The target was 2-iminobutanoate/2-iminopropanoate deaminase.

Target sequence: MDIKRFGVEGGTGTGGQHMPFARAVAADGWLYVSGQVPMVNGEVIDGGIVPQTHQAIKNVLAILAEAGYGPEHVVRCGVWLDDTRDFASFNKIFKEYFGANPPARACVQSSMVVDCKVEVDCIAYKKPAA

Starting minibinder sequence: GAEEIRKEREKIAEGIIKEWEEIAKKDPEFYISVFPDPGAIIIVGVYRDKKGAIYIERIQVNLN

Structure prediction before any mutation:
């Protein structure tokens, strides 16, 4: 029974500073992806909810792909929205990425610890190799 | 030996990254992520076309 952690640095990894969490953790076919904010190269992108939702989801998809998972393997998403008025815009974009295989989802209003409009996490599953 | 093979593979990965970074500069719908794992470099491209279709490409360059 093995646990694999992605993004655990040995002191010189990405960003150069240890954070007390992995970007994803895999165990027994399950993958847990840390919350993604709409950052590129350490900076939140401009443009409000529309470009930020695209970017947050792309960040999730990139981490899924690193671990060998796709959007069809996602079974649950958590969503934090800074402004409840963005819910319809967020949903329209979310459907573009996950509409073919919709996950279970919680979506709540919250300020994030980073100044942005949205944060997304997920849990994915893929049957382990025999 | 093994150090020379690793350096050759790192150079291959750098070439792919540079090529994809040039694409991303020209097309805001193309997003690249590079993950430097132990023993490998993983390069991911996420692209959304004009019709809204999502394409994900993953390249793994083993360094060992």

All structures and binding effects were computed rather than measured, and would need confirming by experiment.

## Design 1: V46Y

Were the binder to take on V46Y, the predicted result would be a large loss of binding relative to the parent, the best design so far. In the parent, V46 on the binder's second strand packed against target L61 and A62. The variant had no reliable bound pose, suggesting that an aromatic ring was too bulky to fit against this target helix.

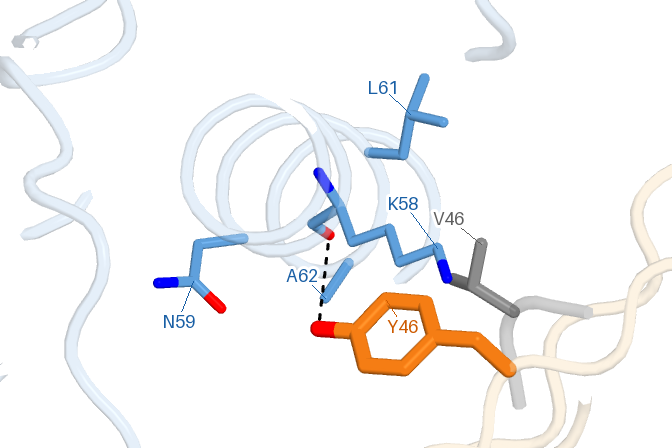
Binder V46Y is shown with the old side chain in gray, the new one in orange, and target K58, N59, L61 and A62 in blue. Here and below, any dashes link polar atoms that lie close in one sampled model; a bond that most other predictions lack is treated as absent in the text.

## Design 2: F35R+I56A

The predicted effect of F35R+I56A on affinity was strongly detrimental. Binder F35, on the first strand, had rested against target R23, A62, I63 and E66, while binder I56, on the third, met target L61 and P71. The variant could not be placed with confidence. Charge repulsion near target R23 and lost hydrophobic packing were both plausible causes.

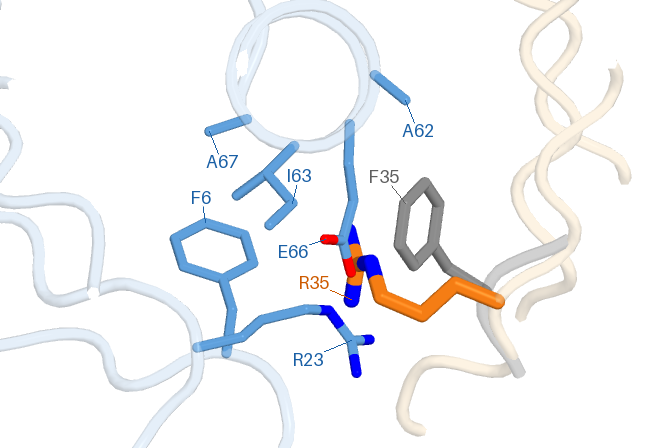
Binder F35R is overlaid on the parent's pose near target R23, A62, I63 and E66.

## Design 3: R48M

R48M was predicted to make the binder bind the target far worse. On the binder's second strand, R48 had formed a salt bridge with target E96 and lain against target H54. Methionine kept a long side chain but had no charge to pair with glutamate, which may explain why no dependable complex emerged.

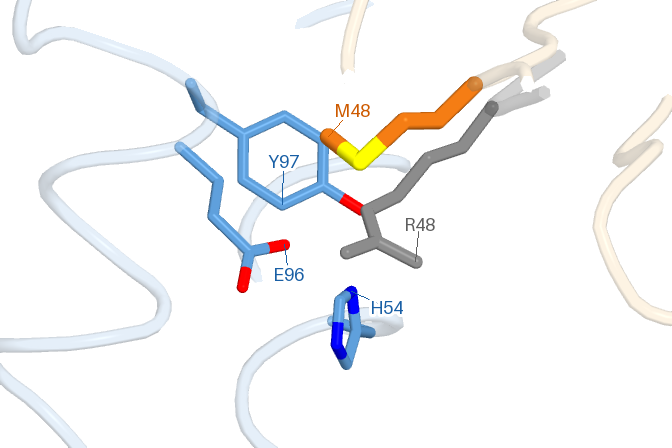
Binder R48M is shown with target H54, E96 and Y97.

## Design 4: F35A+D37K

Assessed for binding to the target, the F35A+D37K variant was predicted to bind far less strongly than the parent. Binder D37, on the first strand, had formed a salt bridge with target R23 while lying close to the like-charged target E66. Lysine reversed that charge, and alanine removed the ring of binder F35 from the same region. The pose was uncertain, and the two effects could not be separated.

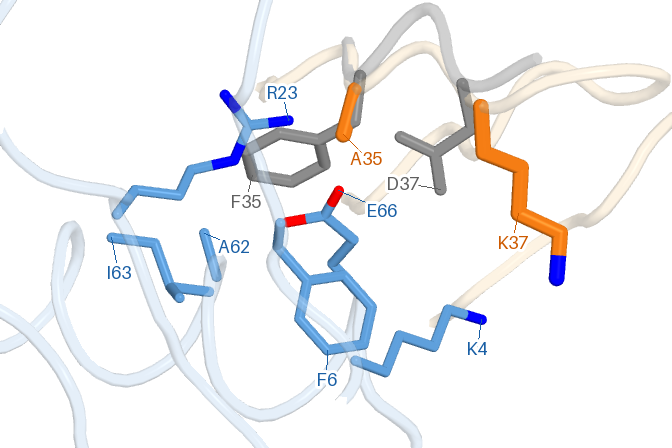
Binder F35A+D37K is superimposed on the parent's pose beside target R23, A62, I63 and E66.

## Design 5: I42R

In silico, the I42R variant's affinity declined sharply relative to the parent. Binder I42, on the second strand, had packed against target E66. Although arginine could in principle pair with that glutamate, no convincing bound arrangement was found. The position seemed to depend more on compact nonpolar packing than on complementary charge.

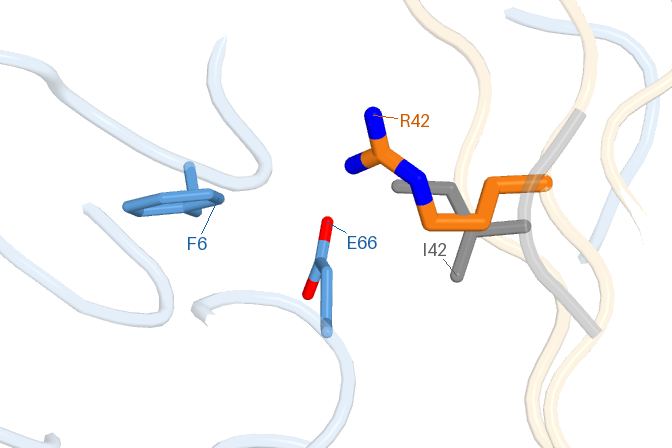
Binder I42R appears beside target F6 and E66.

## Design 6: I42Y

Modelling suggested that I42Y left affinity for the target much lower than before. Tyrosine offered ample surface to replace the contact of binder I42 with target E66, yet the variant had no settled pose. Together with I42R, this pointed to a preference for a smaller, branched side chain.

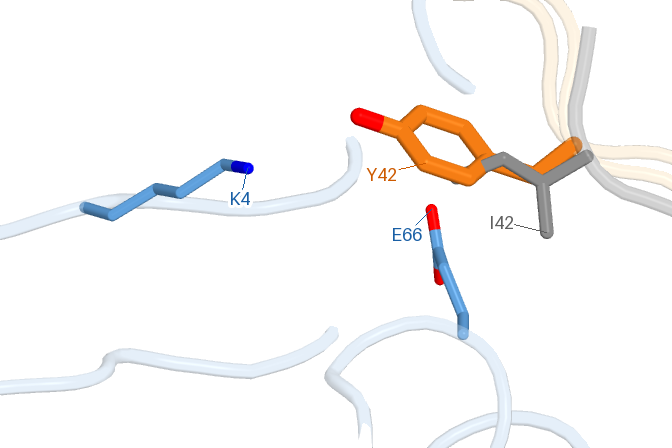
Binder I42Y appears beside target K4 and E66.

## Design 7: V44L

Were the binder to carry V44L, the expected result would be a loss of binding. Binder V44, on the second strand, had sat against target A62 and A65, whose small side chains allow a close approach to the helix. Leucine may have disturbed that fit, though its contacts could not be established. The predicted penalty was milder than in the preceding designs.

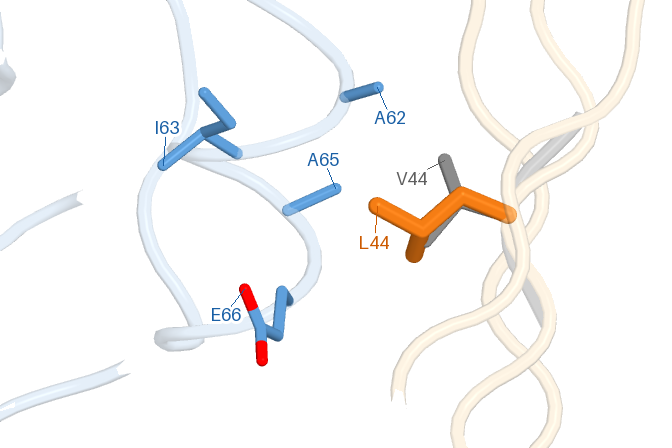
Binder V44L is overlaid on the parent's pose near target A62, I63, A65 and E66.

## Design 8: E29Y+F35N

For E29Y+F35N, the computed effect on affinity was severely detrimental. The first replacement removed the charge through which binder loop residue E29 had paired with target K58. The second put a small polar amide where binder F35 had covered target A62 and I63. Either could have cost the variant its well-defined pose.

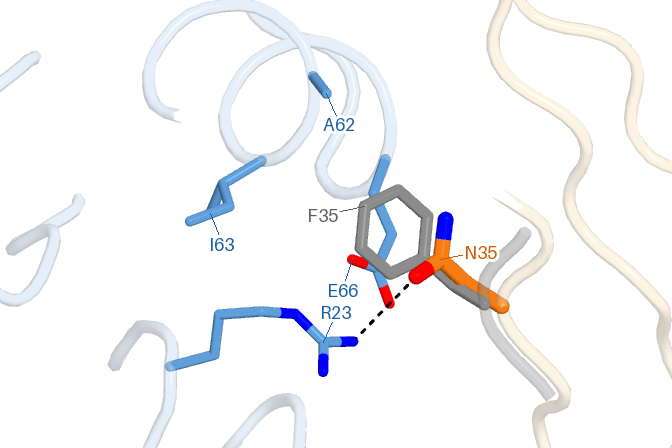
Binder F35N is shown with target R23, A62, I63 and E66.

## Design 9: Y31S+A53P

With Y31S+A53P, the binder was expected to bind the target much worse. Binder Y31, on the first strand, had packed along target Q55, K58 and N59 and hydrogen-bonded to N59. Binder A53 had no persistent target contact, but proline lacks a backbone amide hydrogen and might have distorted the third strand. No reliable pose emerged, and this design alone did not distinguish lost contacts from a disturbed fold.

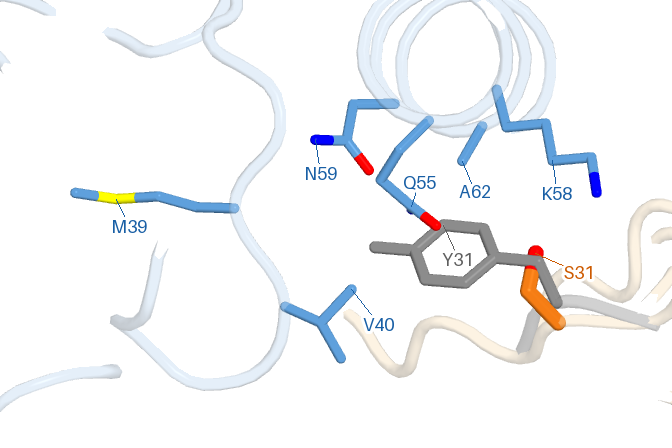
Binder Y31S is superimposed on the parent's pose beside target Q55, K58 and N59.

## Design 10: P28D+R48A

The P28D+R48A variant was computed to bind the target far less strongly than the parent. Binder P28, in a loop, had only grazed target K58, whereas binder R48 had engaged target H54 and E96. The variant's placement was uncertain. Losing the arginine was a likely cause given the R48M result, although an effect of P28D was not excluded.

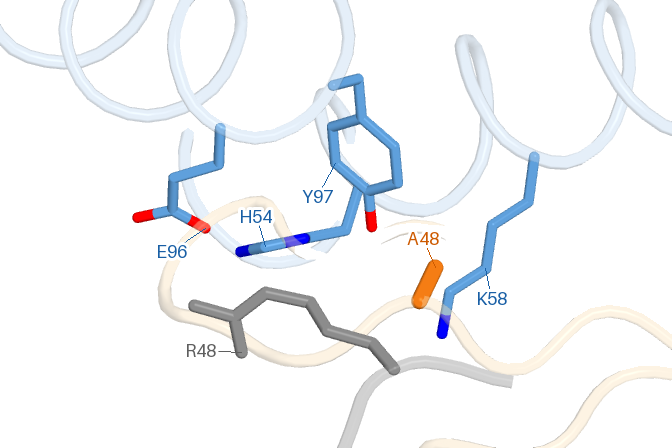
Binder R48A is overlaid on the parent's pose near target H54, K58, E96 and Y97.

## Design 11: D37K+I42R

In silico, the affinity of the D37K+I42R variant fell far below the parent's. Both replacements put positive charge at binder positions that had been near target E66, but no trustworthy complex resulted. Because I42R alone had caused a large predicted loss, the design revealed little about lysine at position 37.

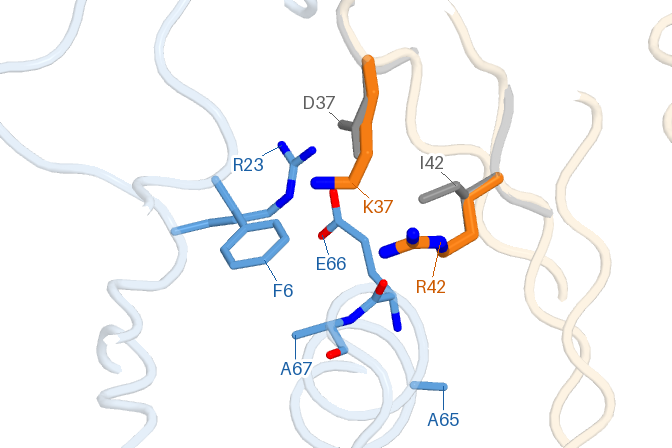
Binder D37K+I42R is laid over the parent's pose beside target F6, R23 and E66.

## Design 12: F35N+R48Y

The model suggested that F35N+R48Y left affinity far lower than before. The binder gave up both the ring that had lain against target A62 and I63 and the charge that had paired with target E96. Its bound position was unresolved, consistent with weakening separate anchors at once, though neither replacement's share was known.

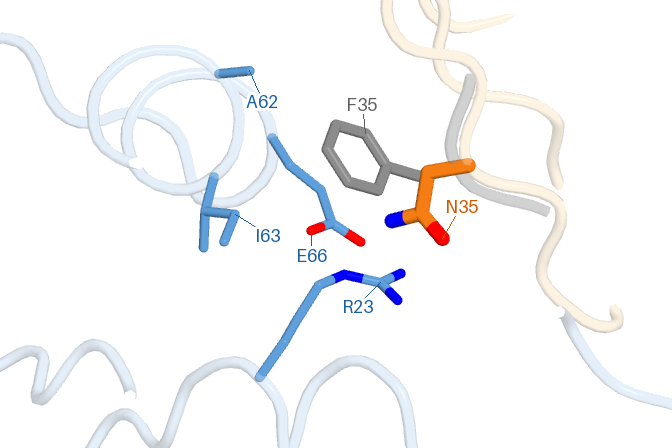
Binder F35N is superimposed on the parent's pose near target R23, A62, I63 and E66.

## Design 13: V46E+I56M

Were the binder to adopt V46E+I56M, a large loss of binding would be expected. Binder V46 and I56 had both touched target L61 from neighbouring strands. Burying a glutamate against that leucine would probably be costly, and flexible methionine might fit less snugly than isoleucine. Without a dependable pose, both explanations remained open.

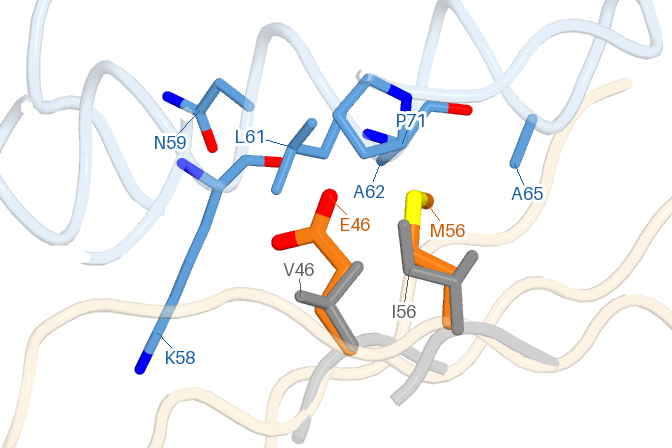
Binder V46E+I56M is overlaid on the parent's pose beside target K58, L61, A62 and P71.

## Design 14: F35I+I42A

The modelled effect of F35I+I42A on affinity was highly detrimental. Binder F35 and I42 had both packed against target E66, and both replacements were nonpolar but smaller. The variant could not be positioned reliably, suggesting that size or shape mattered at one or both sites. The starting design remained the parent.

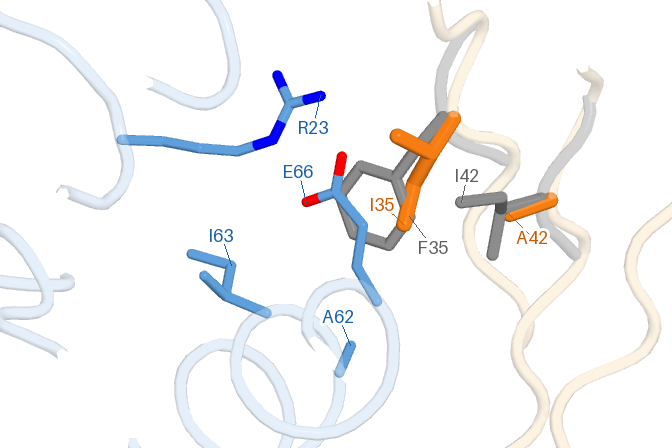
Binder F35I+I42A is laid over the parent's pose near target R23, A62, I63 and E66.

## Design 15: Y31S+D37R

Y31S+D37R was predicted to make the binder bind the target better. Binder S31 lost the tyrosine's contacts with target N59, but hydrogen-bonded to target Q55 and still touched K58. Binder R37 gave up the salt bridge with target R23 and lay near the like-charged target K4, but removed the negative charge beside target E66.

Either the new hydrogen bond or relief of that repulsion could have helped. The tolerance of serine here also made A53P the likelier problem in design 9. Both replacements were carried forward.

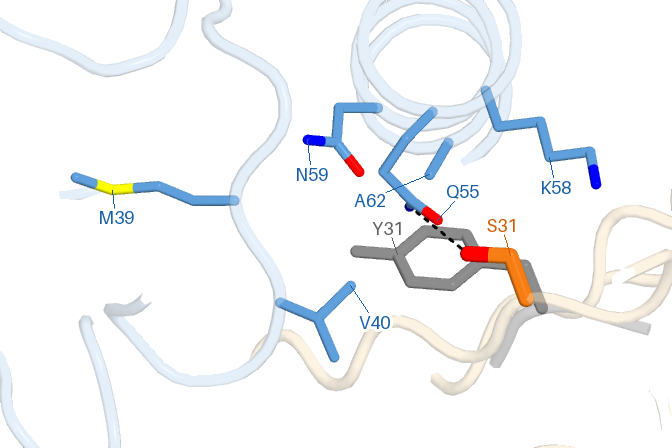
Binder Y31S is shown with target Q55, K58, N59 and A62.

## Design 16: P36R

When assessed against the target, the P36R variant was predicted to bind far less strongly than the new parent. Neither proline nor arginine at this first-strand position made a lasting target contact. However, binder S31 lost its contacts with target Q55 and K58, and binder R37 was no longer near target K4. Proline may therefore have acted indirectly, by shaping the strand, and it was retained.

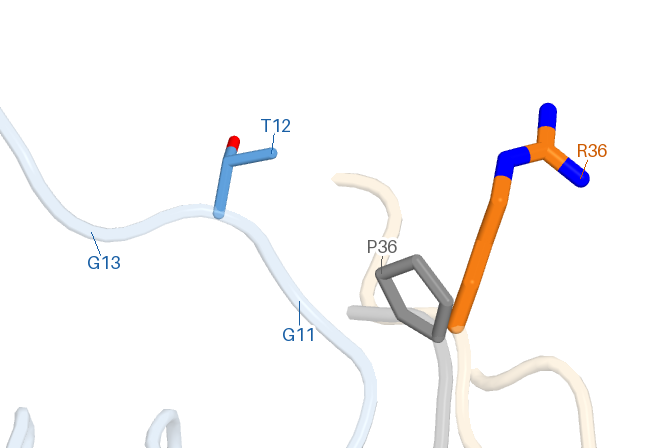
Binder P36R appears beside target G11, T12 and G13.

## Design 17: G39D

In silico, the G39D variant's affinity improved over the parent. This binder loop position had no stable contact with the target before or after, but binder R37 gained a salt bridge with target E66. Replacing the flexible glycine may have steadied the loop and helped orient the arginine. G39D was carried forward alongside Y31S and D37R.

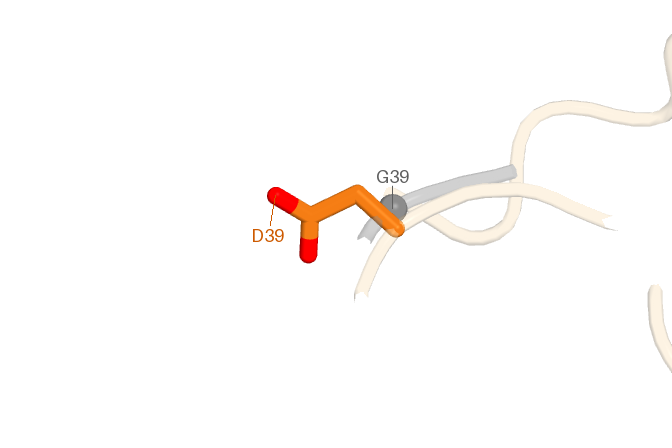
Binder G39D is shown with no target residue near enough to be drawn.

## Design 18: V46T

Modelling indicated that V46T left affinity much lower than before. In the current parent, binder V46 lay against target K58, L61 and A62. Threonine is nearly the same shape as valine, with a hydroxyl in place of a methyl group, yet it gave no reliable pose. This suggested that the site needed nonpolar character as well as a suitable size. Valine was kept.

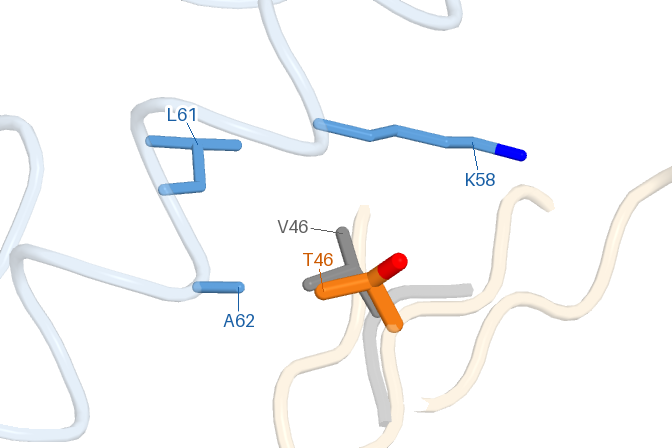
Binder V46T is shown with target K58, L61 and A62.

## Design 19: R37Y+Y55K

Were the binder to take on R37Y+Y55K, the predicted result would be an improvement in binding. Binder R37 had formed a salt bridge with target E66 and a hydrogen bond to its backbone, but sat near the positive target K4. Binder Y37 hydrogen-bonded to E66 without that repulsion and packed against target loop residues T12 and G13. Binder position 55, on the third strand, made no sustained target contact as either tyrosine or lysine.

Elsewhere, binder P36 gained a backbone-to-backbone hydrogen bond with target T14 and binder I56 regained contact with target P71, while binder R48 lost its packing against target H54. The contacts pointed toward R37Y, but its effect was not isolated from that of Y55K. Both were kept.

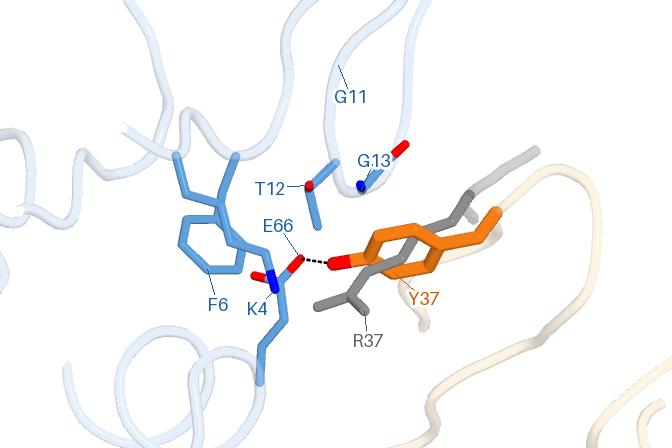
Binder R37Y appears with target K4, T12, G13 and E66.

## Final design and target preferences

Design 19 was the best overall. It differed from the start by Y31S+D37Y+G39D+Y55K, had a confidently modelled interface, and was predicted to bind far better.

Final sequence: GAEEIRKEREKIAEGIIKEWEEIAKKDPEFSISVFPYPDAIIIVGVYRDKKGAIKIERIQVNLN

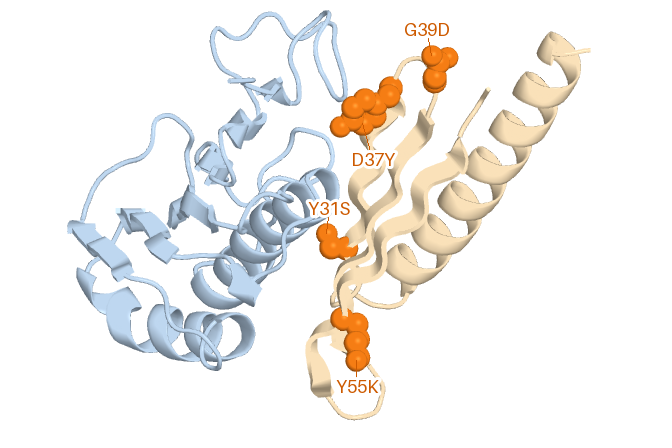
The final complex is shown with the target in pale blue, the binder in pale orange, and side chains that differ from the start as orange spheres.

The predictions favored a closely fitted nonpolar sheet face against the target's helices. Binder V44 met target A62 and A65, binder V46 met target K58 and L61, and binder I42 met target E66. The aromatic binder F35 covered target R23, A62, I63 and E66, while binder I56 lay against target L61 and P71. Every design that changed F35 or I56 fared much worse, though neither was replaced alone.

Around this core, the predictions favored a positive side chain at binder position 48 for target E96, a small hydrogen-bonding residue at 31 for target Q55, and tyrosine at 37 to span target E66 and the T12–G13 loop, with the last two supported only by paired replacements. They also favored binder P36, beside target T14, and binder D39, which appeared to act indirectly. Binder I54 touched target Y97 and binder R58 hydrogen-bonded to the backbone of target A65 and E66, but neither was varied.

The changes to avoid, according to the predictions, were larger side chains at binder positions 42, 44 and 46, polar groups at 46, loss of the positive charge at 48 and arginine in place of proline at 36. Less certainly, they included removing the ring at 35 and introducing proline into the third strand.